The target is the small subunit of acetolactate synthase from Actinomycetota.

Target sequence: MSALTASSNASSTGSSTTRHTLSVLVEDKPAVLARVASLFARRAFNIHSLAVGPTEHPALSRITVVVDVEDSPLEQVVKQLNKLVNVLKVVELEPETSVQREVLLVKVRADATTRGQVLDVVNVFRAAVVDVAPEAMTIEAIGAPEKNAALLKVLDPFGVREIVQSGVVAVGRGSRSITDRALRSA

Starting minibinder: RMPMIRMLRKEAKRILRQMGYDPKDFRLNLFIKDGKKDGKDVSIYSYVFVDKDDDPIVIEFEVVN

Modelled complex:
Amino acid sequence: MSALTASSNASSTGSSTTRHTLSVLVEDKPAVLARVASLFARRAFNIHSLAVGPTEHPALSRITVVVDVEDSPLEQVVKQLNKLVNVLKVVELEPETSVQREVLLVKVRADATTRGQVLDVVNVFRAAVVDVAPEAMTIEAIGAPEKNAALLKVLDPFGVREIVQSGVVAVGRGSRSITDRALRSA
Amino acid sequence: RMPMIRMLRKEAKRILRQMGYDPKDFRLNLFIKDGKKDGKDVSIYSYVFVDKDDDPIVIEFEVVN
Repeated sequence: MSALTASSNASSTGSSTTRHTLSVLVEDKPAVLARVASLFARRAFNIHSLAVGPTEHPALSRITVVVDVEDSPLEQVVKQLNKLVNVLKVVELEPETSVQREVLLVKVRADATTRGQVLDVVNVFRAAVVDVAPEAMTIEAIGAPEKNAALLKVLDPFGVREIVQSGVVAVGRGSRSITDRALRSA
Repeated sequence: RMPMIRMLRKEAKRILRQMGYDPKDFRLNLFIKDGKKDGKDVSIYSYVFVDKDDDPIVIEFEVVN
């Protein structure tokens, strides 16, 4: 007698937690990241992902923050971020009007009997094998967070040994930039 | 086994429709991994539906034998 359990990676209906992506344009100063992170920590927001890097403007950096929101209104955090002297602009990016990507490196158990199956998964997800060892393979995926999560779900039965993720980066679609918006009146 | 694969494929497509998707818009890939859980033989059937934009939806079944 077989027992059956089903699960999926599609977005859940009825969830009380919503996920939001903020793009925060900041002056490139040593303490700015700590100040931004402290605001989220004081509000008990769950930071799912955080990435920081330079922008096309040499004095400016971009912090991409993905937060899970249950109880606190996100708008209060956005208002507080805008009050920070080193923060020039805060924009929420919607999935439909932005491009969001994350680098995933995952080490998966793979022996002589399972290596072919793992490779087939890699090919279906258009990921890449970046290291091969006698009993493991390391897979690189660069994609939307949902796609990378789906890859991990399919790889899980083989045995995931280690996961490293970069944090999400995101940019709005279309011809306008956040930097243009921040500097438009100057 | 093929009868299980066909049955679970139909169920995966039904679940996909319940989510608001049309299975005709997807390519389907199946991955099966056998293992053990709590001393019992189990098999994980991963039905991976990939649309034209290469966006996957994964529906998995755990079968205890």

Every structure and effect described here is a computed prediction, not a measurement.

The first step examines two binder mutations, D to S at position 54 and I to Y at position 57. Predicted binding is diminished. The binder's D54 forms a salt bridge with the target's R126, while serine finds no steady contact. Position 57 only grazes target N9 with either side chain. The lost charge pair is the likelier cause, though the two mutations are not tested separately.

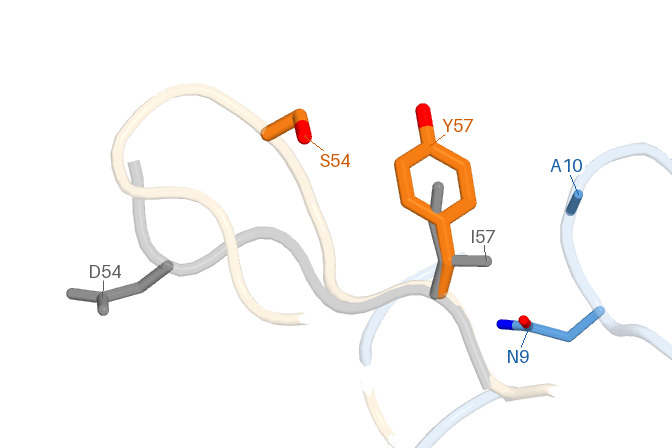
D to S at position 54 and I to Y at position 57 near target N9 and A10, with old side chains in gray, new ones in orange and target residues in blue. Here and below, any dashes link polar atoms that lie close in one sampled model; only those that persist from model to model count as bonds in the text.

Now, when it comes to M to Q at position 19 with S to N at position 46, predicted binding gets better. On the binder's helix, Q19 keeps methionine's contact with target A10 and adds a hydrogen bond to target S8, so an amide may suit this serine-rich stretch. Position 46 still rests against target V154, while binder V58 loses contact with target K153. Both mutations enter the baseline, the best design so far.

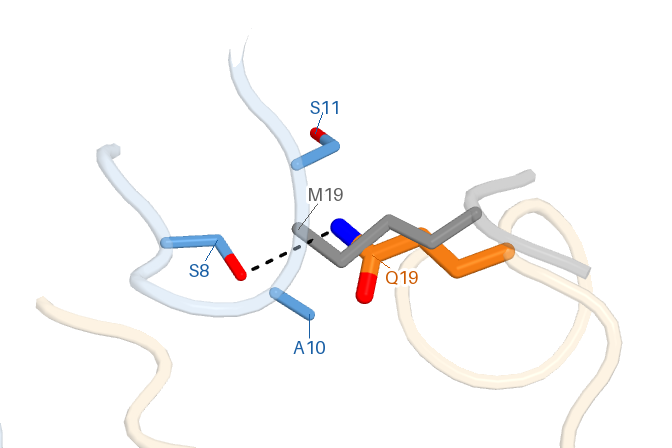
M to Q at position 19, with target S8, A10 and S11.

The variant with N to Y at position 29 and E to S at position 60 looks like a better binder than the baseline in the model. Binder Y29 meets target V124 as asparagine did, perhaps offering it more nonpolar surface. Binder S60 keeps the backbone hydrogen bond to target S7 but gives up glutamate's contact with target K153. Either change could be responsible, and both carry forward.

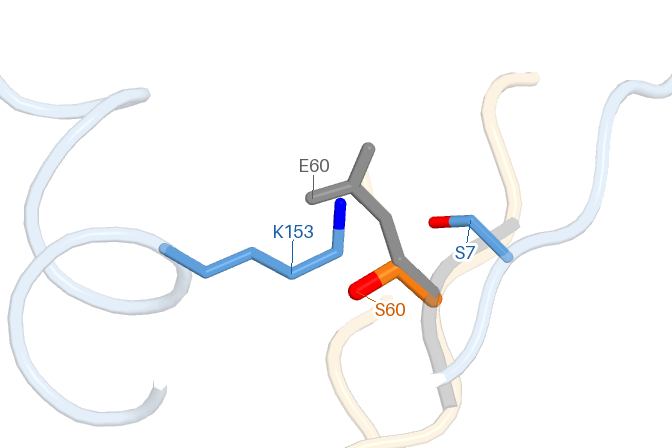
E to S at position 60, with target S7 and K153.

Here is the call for K to R at position 33 with N to F at position 46: predicted binding is sharply down. Binder R33 stays against target P157 and F158 and gains a hydrogen bond to Q117. Binder F46 reaches beyond target V154 to K153 and P157. These added contacts do not explain the drop, although a bulky ring may crowd the target helix.

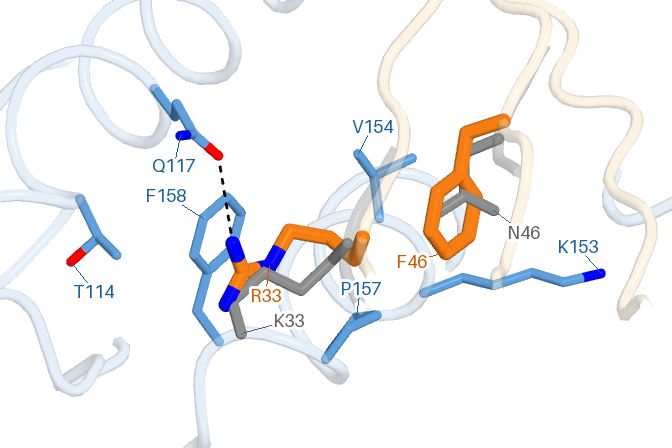
K to R at position 33 and N to F at position 46, with target Q117, K153, V154, P157 and F158.

V to S at position 58 and V to I at position 63 make for what is expected to be a much poorer binder than the baseline. Binder V58, on the third strand, hydrogen-bonds through its backbone to target N9 and nestles against target A150, K153 and V154. Serine keeps the bonds but loses the packing. That loss probably matters most, since position 63 only skims target S2, A3 and L4 either way.

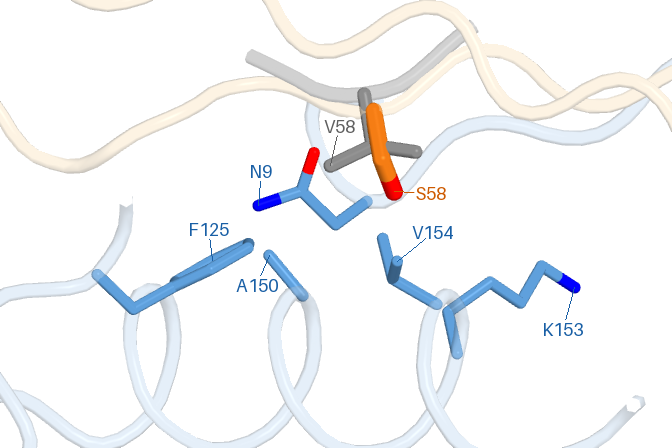
V to S at position 58, with target N9, A150, K153 and V154.

This step examines Y to L at position 29 with I to T at position 57. Modelled binding is greatly diminished. Binder L29 still touches target V124, but T57 loses isoleucine's packing against target A10, and neighboring P56 loses target K147. The cost could come from removing the aromatic ring, loosening the third strand, or both.

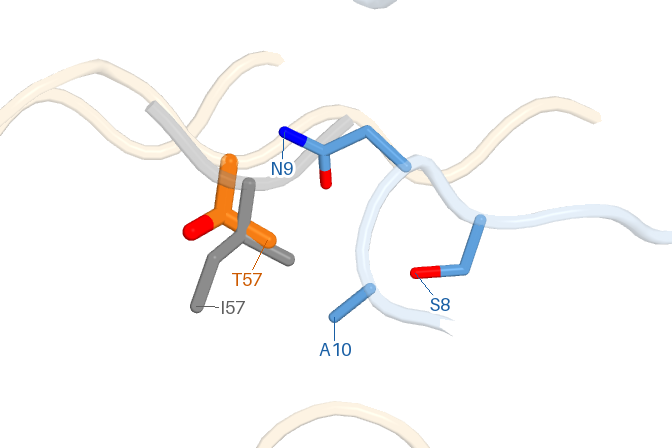
I to T at position 57, with target S8, N9 and A10.

When it comes to Q to R at position 19 with N to A at position 46, predicted binding gets worse. Binder R19 lies against target A10 without glutamine's hydrogen bond to S8. Binder A46 still reaches target V154, and binder D55 picks up a contact with target K147. The missing hydrogen bond is a plausible cause, but the smaller side chain at 46 may contribute.

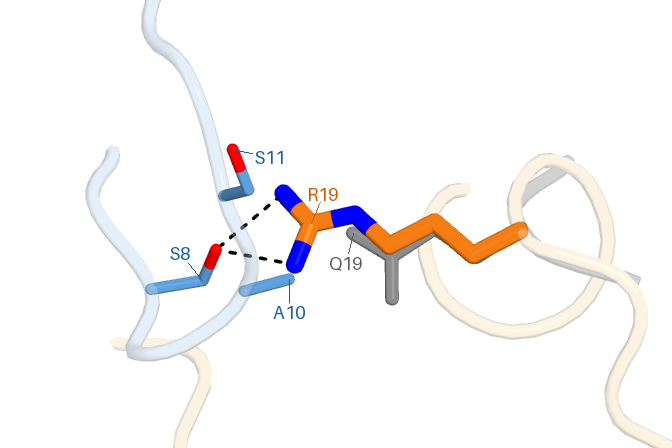
Q to R at position 19, with target S8, A10 and S11.

The variant with I to T at position 15 and I to S at position 57 looks like a worse binder than the baseline in the prediction. Position 15, on the helix, loses only a faint contact with target A6. At 57, packing against target A10 fades to a light brush with N9 and A10, suggesting that a small polar residue fills this spot less well than isoleucine.

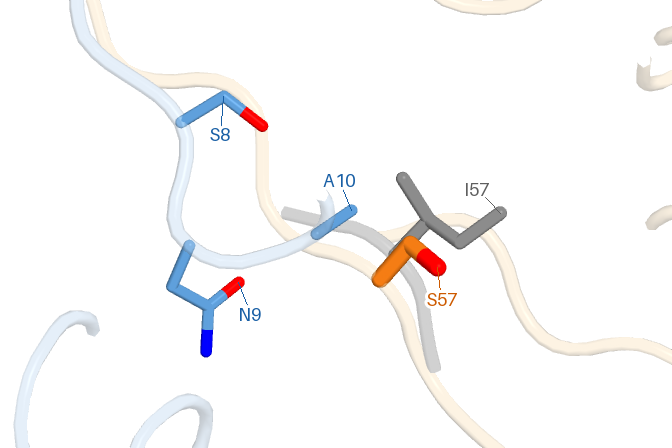
I to S at position 57, with target S8, N9 and A10.

Here is the call for F to L at position 31 with E to A at position 62: computed binding is far down. Binder F31, on the first strand, spans two target helices, touching D120, V121 and V124 on one and V154 on the other. Leucine loses V154, although binder V48 gains a contact with target V124. Binder A62 retains the backbone hydrogen bond to target T5, so the shorter reach at 31 is the stronger suspect.

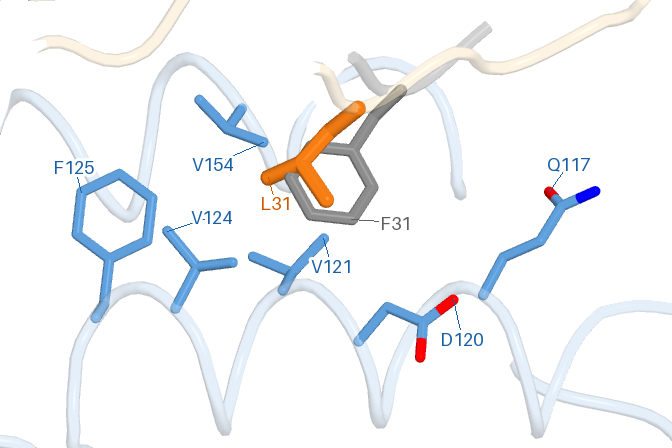
F to L at position 31, with target D120, V121, V124 and V154.

With R to K at position 14, the binder is predicted to be about on par with the baseline. Neither side chain makes a lasting contact with the target, and the swap preserves the positive charge. The baseline keeps R14.

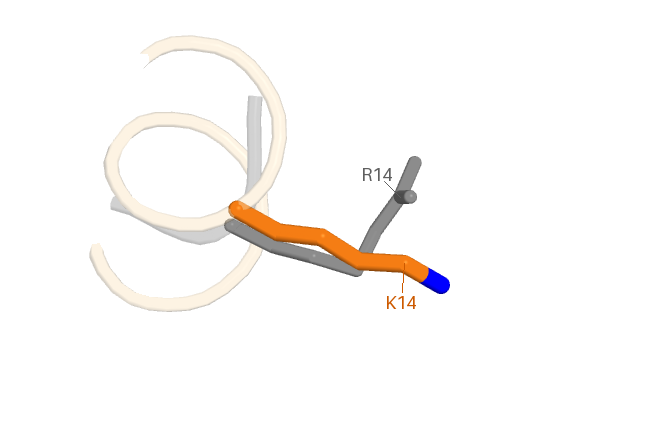
R to K at position 14, with no target residue close enough to draw.

Here F to Q at position 31 and I to T at position 59 are examined. Predicted binding is severely diminished, and the model cannot place the binder reliably, so there are no new contacts to read. In the baseline, binder I59 only grazes target S7 and S8, while F31 sits among target valines. A polar amide probably suits that patch poorly, though T59 could also unsettle the binder's own fold.

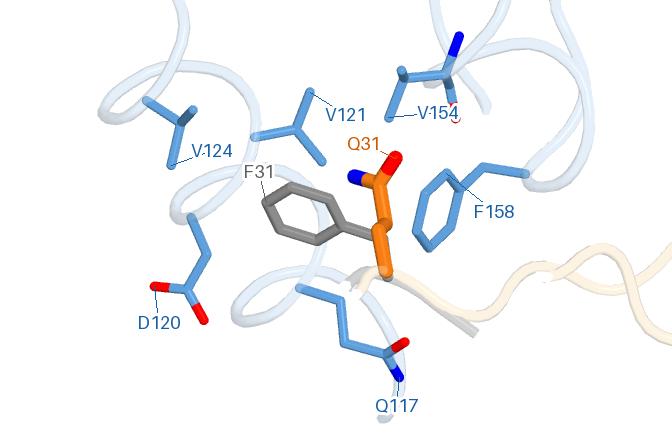
F to Q at position 31, overlaid on the baseline pose, with target D120, V121, V124 and V154.

As for P to G at position 3, predicted binding stays roughly where it was. Glycine allows much more backbone freedom than proline, but neither residue engages the target from this end of the binder's helix. P3 stays.

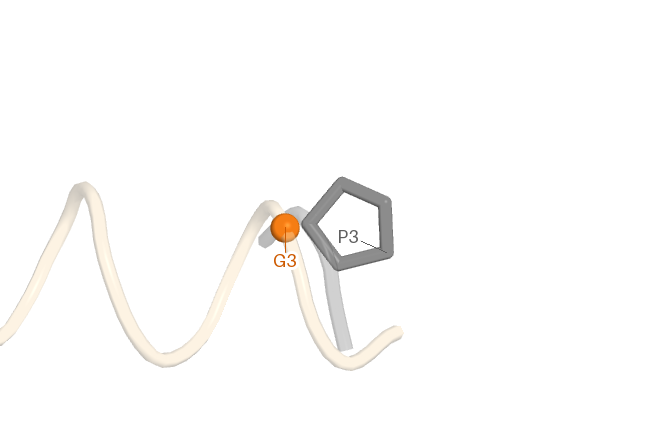
P to G at position 3, with no target residue within drawing range.

The variant with S to Y at position 60 is modelled as a far worse binder than the baseline. The backbone hydrogen bond to target S7 survives, and the ring adds packing against target S7 and K153. Nearby, target L4 trades its contact with binder F61 for one with V63. This lone mutation pins the loss on tyrosine, whose bulk may disturb how the paired strands sit. That would also fit the earlier gain when serine replaced the larger glutamate.

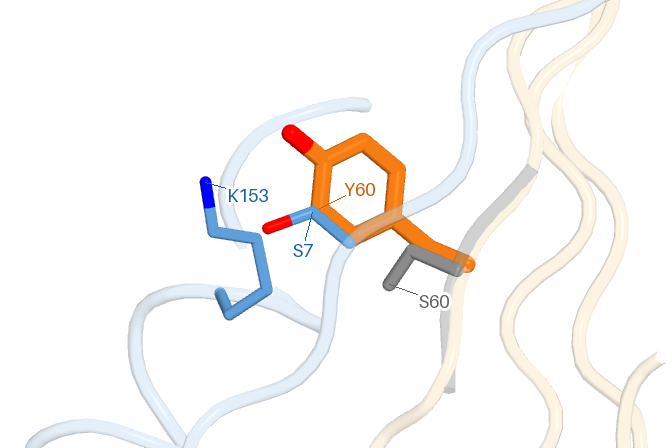
S to Y at position 60, with target S7 and K153.

The call for F to M at position 31 with I to N at position 32: predicted binding is steeply down. Binder M31 holds on to target V121, V124 and V154 but loses D120, and position 32 stays at the fringe of target Q117. A flexible chain may be a poor substitute for a flat ring, and asparagine, which favors strands less than isoleucine does, may weaken the binder's sheet.

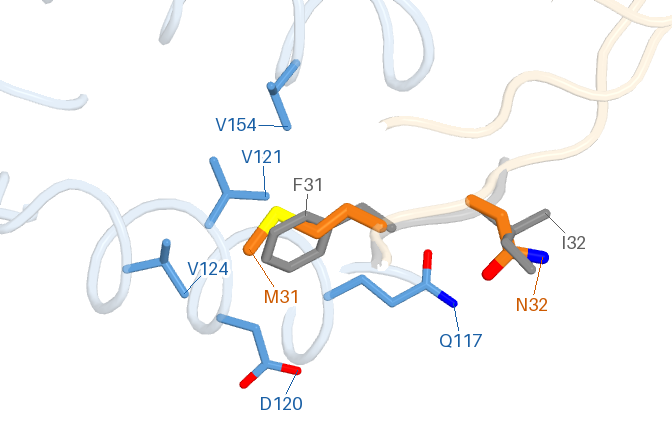
F to M at position 31 and I to N at position 32, with target Q117, D120, V121, V124 and V154.

F to E at position 31, again with I to N at position 32, gives what is predicted to be a much poorer binder than the baseline. This time no trustworthy binding arrangement emerges. The methionine variant also carries N32 and can still be placed, which points to glutamate for that difference. Its negative charge would presumably be unwelcome among the target's valines and beside D120.

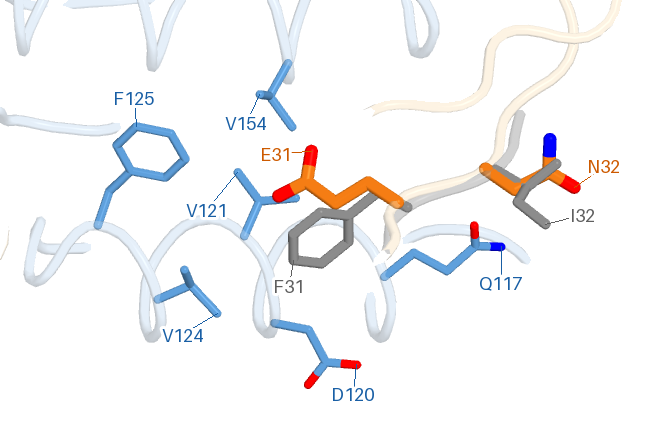
F to E at position 31 and I to N at position 32, overlaid on the baseline pose, with target Q117, D120, V121, V124 and V154.

Here D to N at position 55 is examined. Predicted binding is enhanced, and the mutation joins the baseline. Neither residue holds a steady contact with the target, so contacts do not explain the gain. Removing a negative charge beside binder D54 might ease local repulsion.

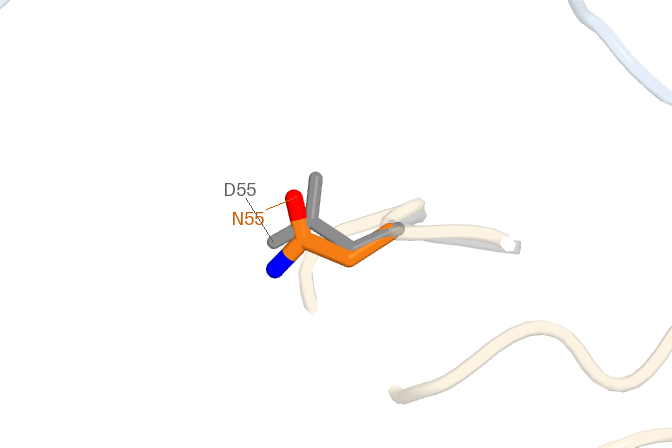
D to N at position 55, with no target residue near enough to show.

The best design overall carries five mutations: M to Q at position 19, N to Y at 29, S to N at 46, D to N at 55 and E to S at 60. It is predicted to bind far better than the starting design, with a confidently modelled interface.

Final sequence: RMPMIRMLRKEAKRILRQQGYDPKDFRLYLFIKDGKKDGKDVSIYNYVFVDKDDNPIVISFEVVN

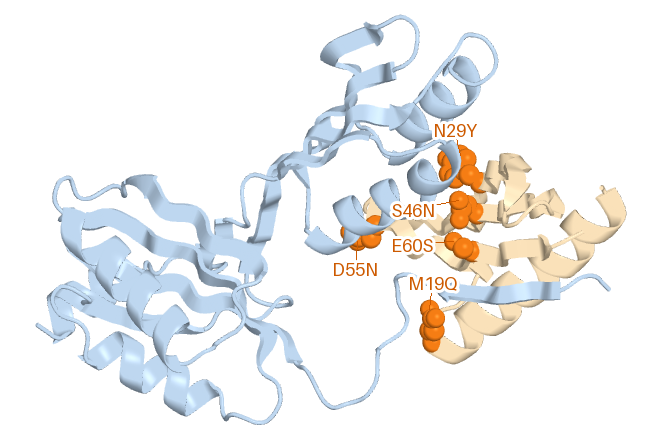
The final complex, with the target in pale blue, the binder in pale orange and side chains that differ from the start as orange spheres.

The predictions favor a binder that pairs with the target's N-terminal strand while covering its helices. Binder V58, S60, E62 and V64 make backbone hydrogen bonds to target N9, S7, T5 and A3, respectively. Alongside them, nonpolar binder residues L8 and F61 cover target L4, I57 meets target A10, and the amide of Q19 bonds to target S8 and S11.

Against the helices, the favored binder has phenylalanine at 31 spanning the valine patch, tyrosine at 29, a compact hydrophobic valine at 58 and a modestly sized asparagine at 46. It keeps an acid at 54 to pair with target R126, and a neutral amide at 55.

The clearest thing to avoid is a bulky ring at 60. Evidence from paired mutations also argues against replacing F31, especially with a polar or charged residue, against small polar side chains at 57 or 58, and against a large ring at 46. In these predictions, extra contacts are no guarantee of a better fit.